User: How does a small helical binder grip a site where aromatic and aliphatic side chains on strands sit beside polar loops and exposed backbone? The target is a YhcG PDDEXK nuclease domain-containing protein from Bacillota, and the binder has 82 residues.

Target: MKSKEYQRLDNNTKLKLINKEETVVSDFIKNPIVIKNKYNIDKEEITEKILKKLILEDLDNFLKELGTGFSYIENEYKIKVGNTYNYIDILLFNYIYNCFVVIELKVTELKKEHIGQIQIYMNYVDKNIKTINQDKTIGVIICKKDNGYYIEYSSDNRIFSKNYILS

Starting binder: DKKKEIKKVFDFYAEKVLKSKNFKEAKEIALEMLRYFKKNHPEELRDIASKLYKKVMNESSDPSKKILSGAVASANAKVARE

Model: It has to cover the greasy surface while giving any buried polar groups hydrogen-bond partners, mainly using its third and fourth helices. All structures and binding outcomes here are computed, with no experiment behind them. Each round's swaps are made in the binder and judged against the parent, the best design so far.

User: Would p.Ala49Val, p.Tyr53Val, p.Ala77Trp and p.Ala80Val be worth keeping together?

Model: No, predicted binding declines sharply. No reliable complex emerges, so blame cannot be assigned. In the parent, Ala77 nestles against target Ile73 and Phe100, where tryptophan may not fit, while valine at 53 would give up an aromatic ring.

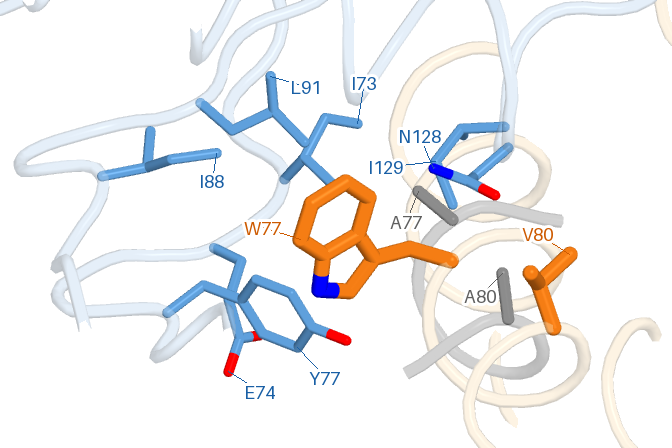
Swaps p.Ala77Trp and p.Ala80Val near target Ile73, Tyr77 and Ile129, with old side chains gray, new ones orange and target residues blue. Here and below, any dashes link polar atoms that lie close in one sampled model; only those that persist from model to model count as bonds in the text.

User: Is p.Tyr53Arg alone likely to harm binding?

Model: Yes, it is predicted to be very harmful, leaving no dependable pose. Binder Tyr53 rests against target Phe93, Asn133 and Gln134 and hydrogen-bonds to Asn98. Arginine can donate hydrogen bonds, but probably cannot replace a neutral ring beside phenylalanine.

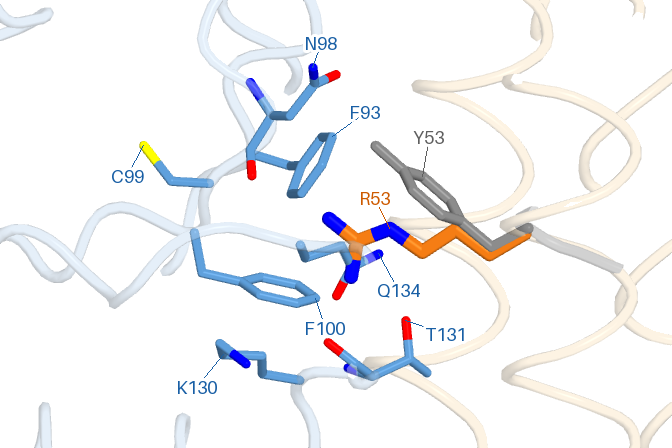
Swap p.Tyr53Arg, overlaid on the parent's pose, near target Phe93, Asn98 and Gln134.

User: Should a variant with p.Arg46Met, p.Ala49Leu, p.Ser50Met and p.Ser74Lys bind worse than the parent?

Model: Yes, far worse in the prediction, with no convincing placement. Binder Arg46 hydrogen-bonds to the backbone of target Lys127, Asn128 and Lys130, which methionine's side chain cannot do. That is one plausible cause, though the other swaps all add bulk near the target.

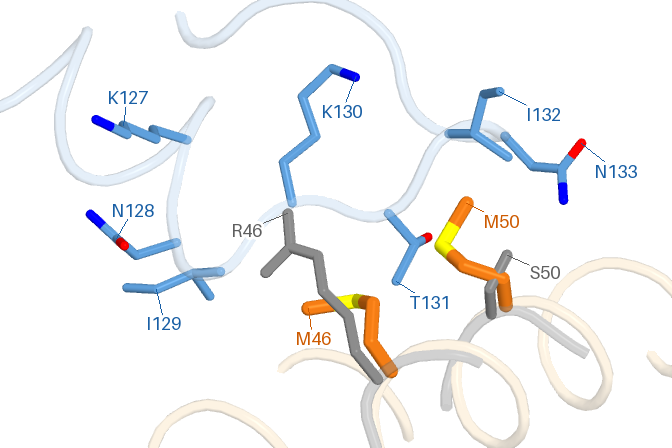
Swaps p.Arg46Met and p.Ser50Met, overlaid on the parent's pose, near target Lys127, Asn128 and Thr131.

User: Hypothetically, would p.Ser74Ile make binding worse or better?

Model: Much worse, as modelled, and the docking becomes uncertain. Binder Ser74 only grazes target Tyr72 and Ile73. Those neighbors might seem to invite a hydrophobe, but the result suggests there is little room for one.

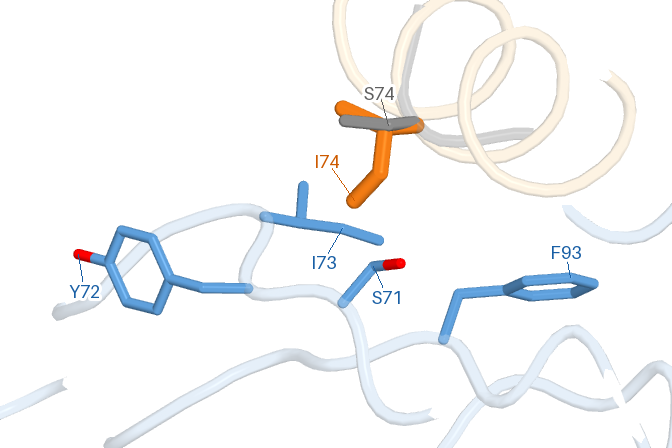
Swap p.Ser74Ile, overlaid on the parent's pose, near target Tyr72 and Ile73.

User: Would adopting p.Tyr53Leu, p.Ser69Lys, p.Ala80Arg and p.Arg81Glu pay off?

Model: No, computed binding falls steeply, without a trustworthy complex. The binder loses its Tyr53 ring again, and Arg81's salt bridge to target Glu74 gives way to a potentially repulsive pair of acids. Long cations also replace small residues at 69 and 80, so several causes are possible.

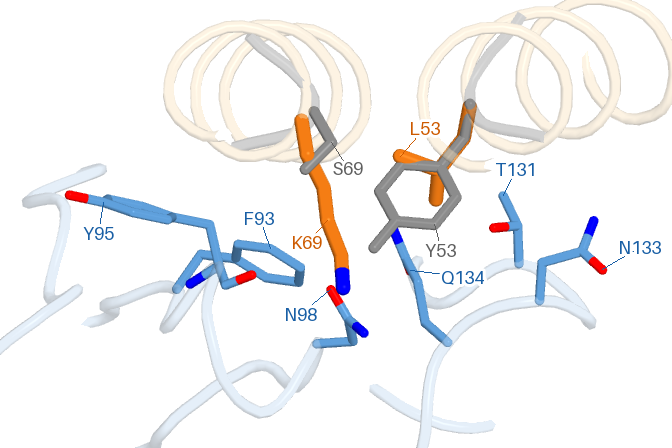
Swaps p.Tyr53Leu and p.Ser69Lys, overlaid on the parent's pose, near target Phe93, Tyr95 and Asn98.

User: Are p.Ser50Leu, p.Ser74Met, p.Lys78Trp and p.Arg81Gln likely to do harm?

Model: Yes, severe harm is predicted, and no pose is credible. Binder Ser50 sits against target Thr131, and Ser74 lies close to the strand, so enlarging either could crowd the interface. Binder Lys78 has no consistent target contact to lose, while glutamine at 81 forfeits the salt bridge.

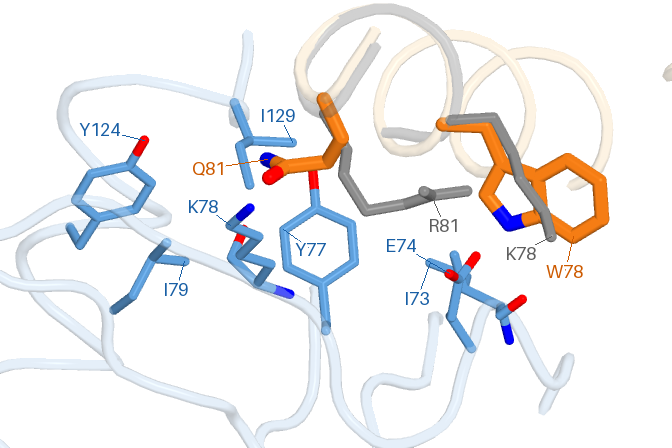
Swaps p.Arg81Gln and p.Lys78Trp, overlaid on the parent's pose, near target Glu74, Tyr77 and Lys78.

User: Should p.Ser50Gly bind worse than the parent?

Model: No, it is expected to bind better, and becomes the parent. Where serine pressed against target Thr131, glycine just brushes Thr131 and Asn133, and binder Arg46 loses its bond to the Asn128 backbone. Glycine usually costs helix stability, but removing the side chain may ease the fit against this loop.

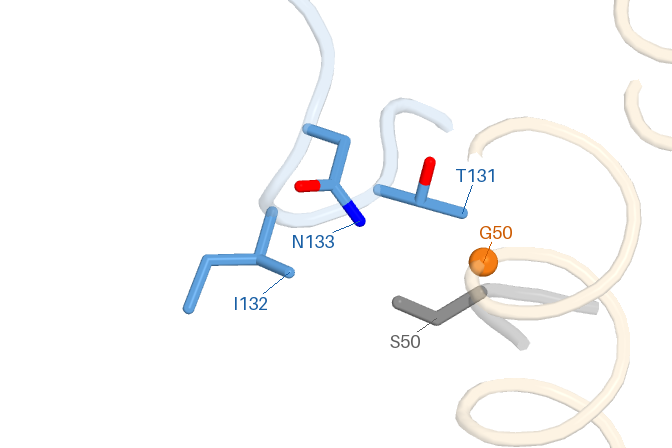
Swap p.Ser50Gly beside target Thr131, Ile132 and Asn133.

User: Would p.Met57Glu, p.Ile67Glu, p.Ser74Thr and p.Ala77Val leave binding worse or better?

Model: Far worse, by prediction, with no settled binding mode. Binder Ile67 loses the hydrophobic side chain that meets target Tyr95, and Met57, near target Asn98, also turns acidic. Branching at 74 and 77 could additionally crowd target Ile73.

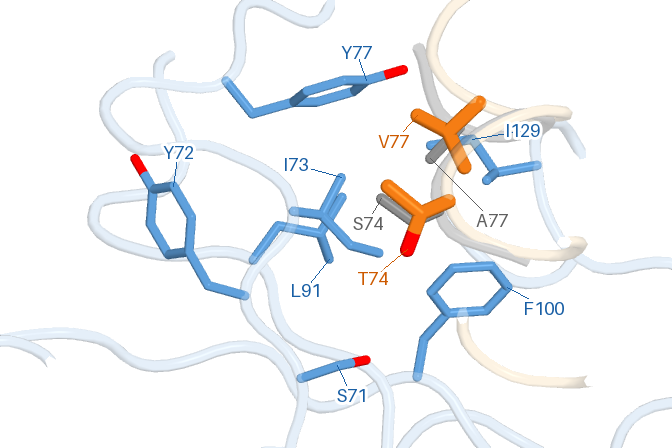
Swaps p.Ala77Val and p.Ser74Thr, overlaid in a close-up with target Ile73, Tyr77 and Phe100.

User: Is p.Glu28Asp worth keeping?

Model: Yes, predicted binding improves greatly, making this the parent. Neither acid, on the binder's second helix, steadily touches the target. Elsewhere, binder Gly50 gains a backbone hydrogen bond to target Asn133 and binder Lys65 meets target Tyr95, while binder Phe23 leaves target Ser71. The contacts do not explain how this remote swap helps so much.

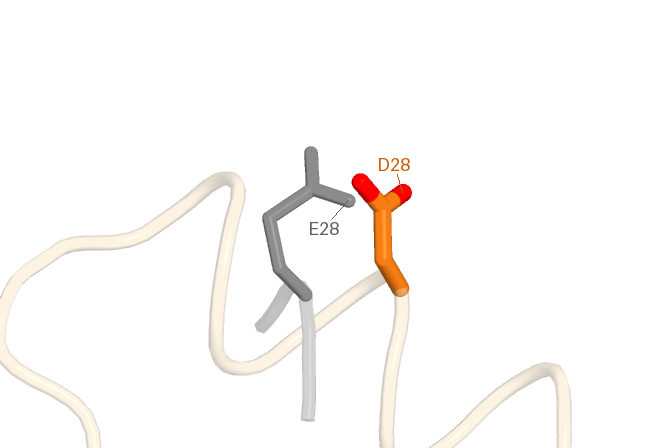
Swap p.Glu28Asp, with no target residue close enough to draw.

User: Is p.Lys66Leu likely to be harmful?

Model: Yes, very harmful in the model. Leucine lies against target Tyr95 just as lysine does, but binder Lys65 loses that ring and binder Ser74 loses target Ile73. Other contacts form, so the size of the drop has no clear explanation.

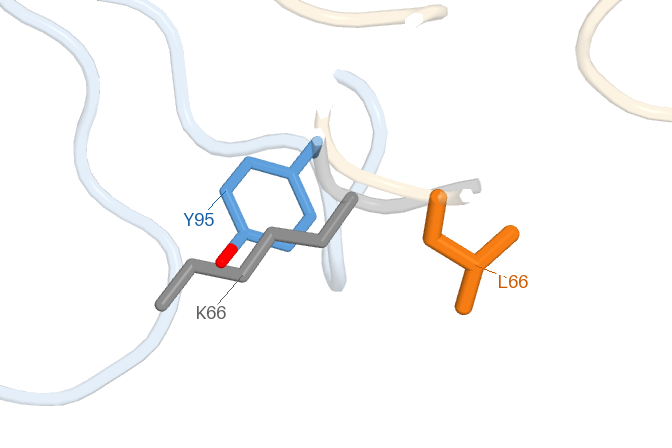
Swap p.Lys66Leu beside target Tyr95, with the old binder overlaid on the new pose.

User: And should p.Lys66Arg bind worse than the parent?

Model: Yes, it is predicted to bind worse. Arginine keeps the contact with target Tyr95 and adds a hydrogen bond to its backbone. However, the same Lys65 and Ser74 contacts vanish from the binder, along with Gly50's bond to target Asn133. A local gain may be outweighed by a shift across the interface.

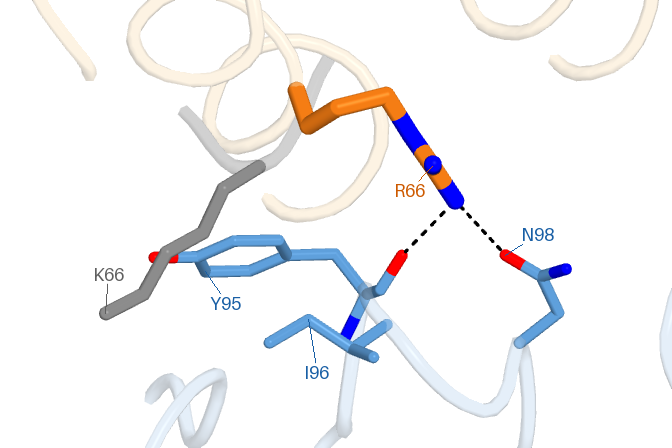
Swap p.Lys66Arg near target Tyr95 and Asn98, with the old binder overlaid on the new pose.

User: What if p.Ala49Ile, p.Lys66Leu, p.Asn76His and p.Arg81Gln come together: worse or better?

Model: Better, as computed, and all four enter the parent. Ile49 leans on target Thr131, which alanine scarcely reached. Leu66 meets target Gly69 and Tyr95, with a backbone hydrogen bond to Ser71. His76, replacing a loosely engaged asparagine, contacts target Phe100, Ile129 and Lys130 and bonds to the Ile129 backbone. Gln81 trades the salt bridge for a bond to the backbone of target Lys78.

No single swap can take the credit, and since Leu66 fared badly alone, its value apparently depends on its companions.

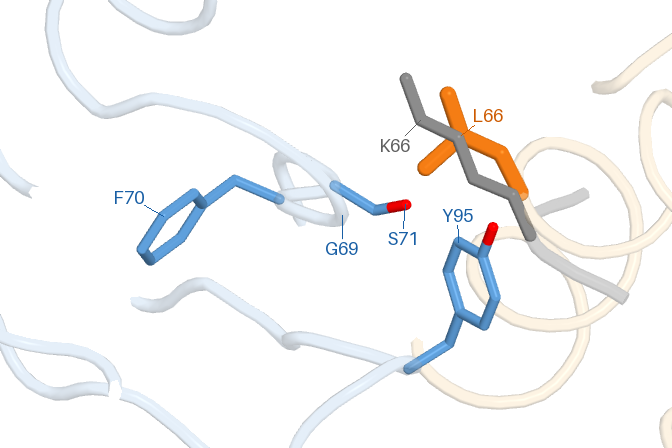
Swap p.Lys66Leu among target Gly69, Ser71 and Tyr95.

User: Would p.Asp62Arg, p.Leu66Gly, p.His76Trp and p.Ala80Ser be worth adopting?

Model: No, modelled binding declines heavily. Glycine gives up leucine's snug contact with target Tyr95. Tryptophan retains the bond to target Ile129 but loses Phe100 and Lys130, and serine lets go of Ile129, which Ala80 touched. Binder position 62 stays peripheral. Lost packing is a likely cause, though the swaps cannot be separated.

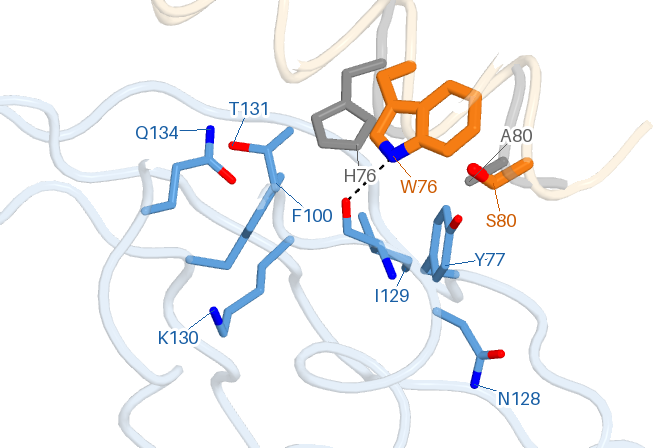
Swaps p.His76Trp and p.Ala80Ser near target Phe100, Ile129 and Lys130.

User: Are p.Arg46Ile, p.Leu66Met, p.Ala73Ile and p.Ala80Ile likely to hurt?

Model: Yes, badly, according to the prediction, which yields no reliable arrangement. Isoleucine cannot reproduce binder Arg46's hydrogen bond to the target Asn128 backbone. Binder Ala73 and Ala80 already touch the target, so larger residues may overfill those spaces. Methionine's part is unclear.

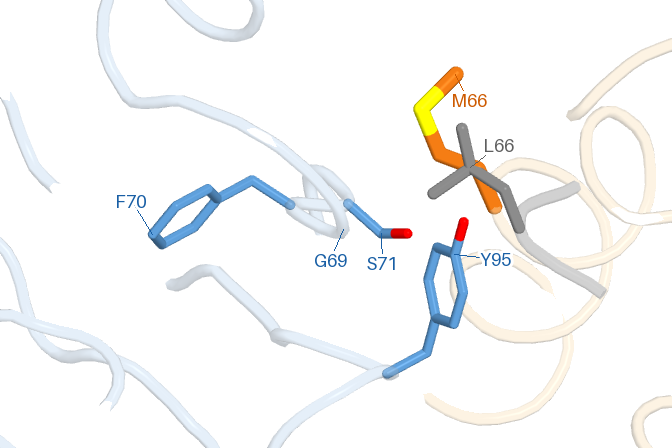
Swap p.Leu66Met near target Gly69, Ser71 and Tyr95.

User: Should p.Lys65Met, p.Ser69Glu, p.Gly70Thr and p.Ser74Tyr bind worse than the parent?

Model: Yes, far worse is expected, with the binder's placement unresolved. Its residues 69, 70 and 74 skim the target around Ser71, Ile73 and Phe93, and enlarging them may hold the helix away. Methionine also removes the charge of Lys65 beside target Tyr95.

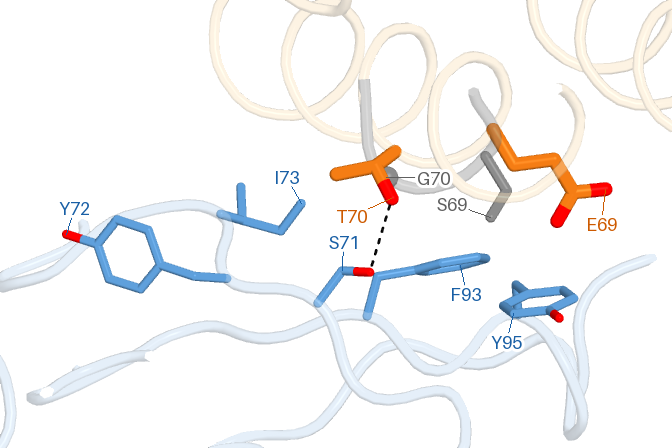
Swaps p.Gly70Thr and p.Ser69Glu near target Ser71, Phe93 and Tyr95.

User: Would p.Ala73Ile by itself make binding worse or better?

Model: Much worse, in the model. Isoleucine keeps alanine's contacts with target Ile73 and Phe93 and adds Phe100. Yet binder Tyr53 loses its bond to target Gln134, and binder Leu66 its bond to target Ser71. The extra bulk seems to act as a wedge.

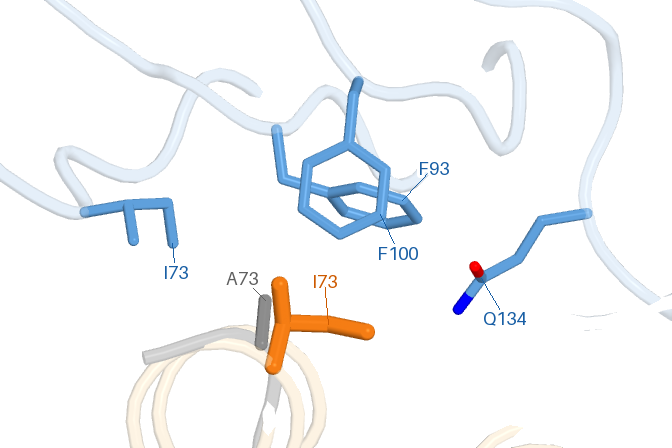
Swap p.Ala73Ile among target Ile73, Phe93 and Phe100.

User: Would p.Ser74Glu be worth keeping?

Model: No, predicted binding declines. Like serine, glutamate only skims target Tyr72 and Ile73, and the same bonds to target Gln134 and Ser71 disappear. Since isoleucine also does poorly here, size may matter more than charge.

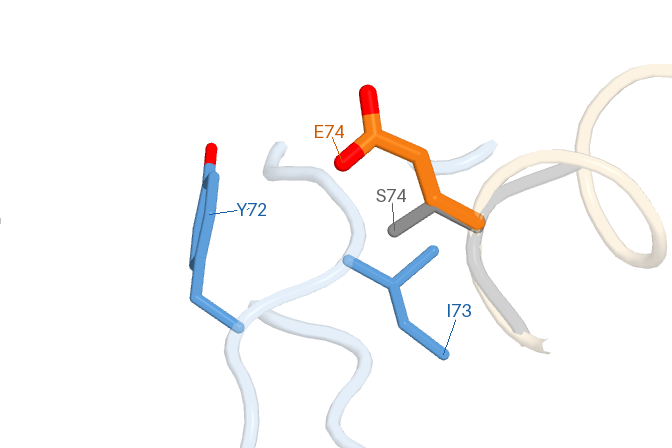
Swap p.Ser74Glu beside target Tyr72 and Ile73.

User: Which design comes out best, and what does this target want?

Model: The best carries p.Glu28Asp, p.Ala49Ile, p.Ser50Gly, p.Lys66Leu, p.Asn76His and p.Arg81Gln. It is predicted to bind far better than the start, with a confidently modelled interface.

Final binder: DKKKEIKKVFDFYAEKVLKSKNFKEAKDIALEMLRYFKKNHPEELRDIIGKLYKKVMNESSDPSKLILSGAVASAHAKVAQE

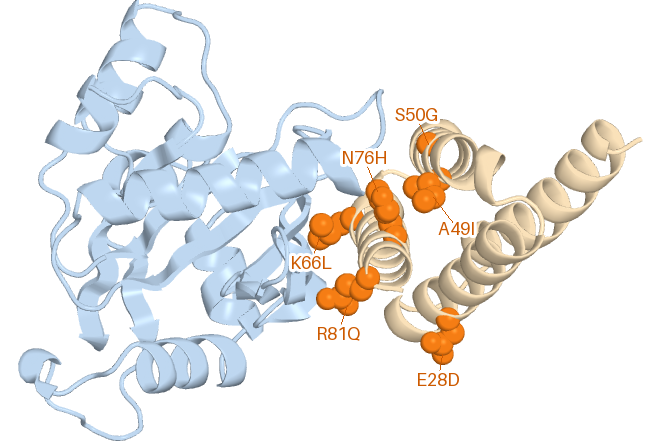
The final complex, with the target pale blue, the binder pale orange and side chains that differ from the start as orange spheres.

The predictions favor tyrosine at binder position 53, covering target Phe93 and hydrogen-bonding to Gln134. They favor polar groups that meet exposed target backbone: Arg46 to Asn128, His76 to Ile129 and Gln81 to Lys78. Binder Met57, Lys65 and Leu66 supply nonpolar surface around target Tyr95, while Ile49 covers target Thr131. Ile49, Leu66, His76 and Gln81 are supported only as a set, and Asp28 helps for unexplained reasons.

Where the binder's helices approach most closely, the predictions favor small residues: Gly50, Ala73 and Ser74, and more tentatively Gly70, Ala77 and Ala80. Avoid adding bulk there, replacing the Tyr53 ring, or assuming that one extra contact makes a better interface.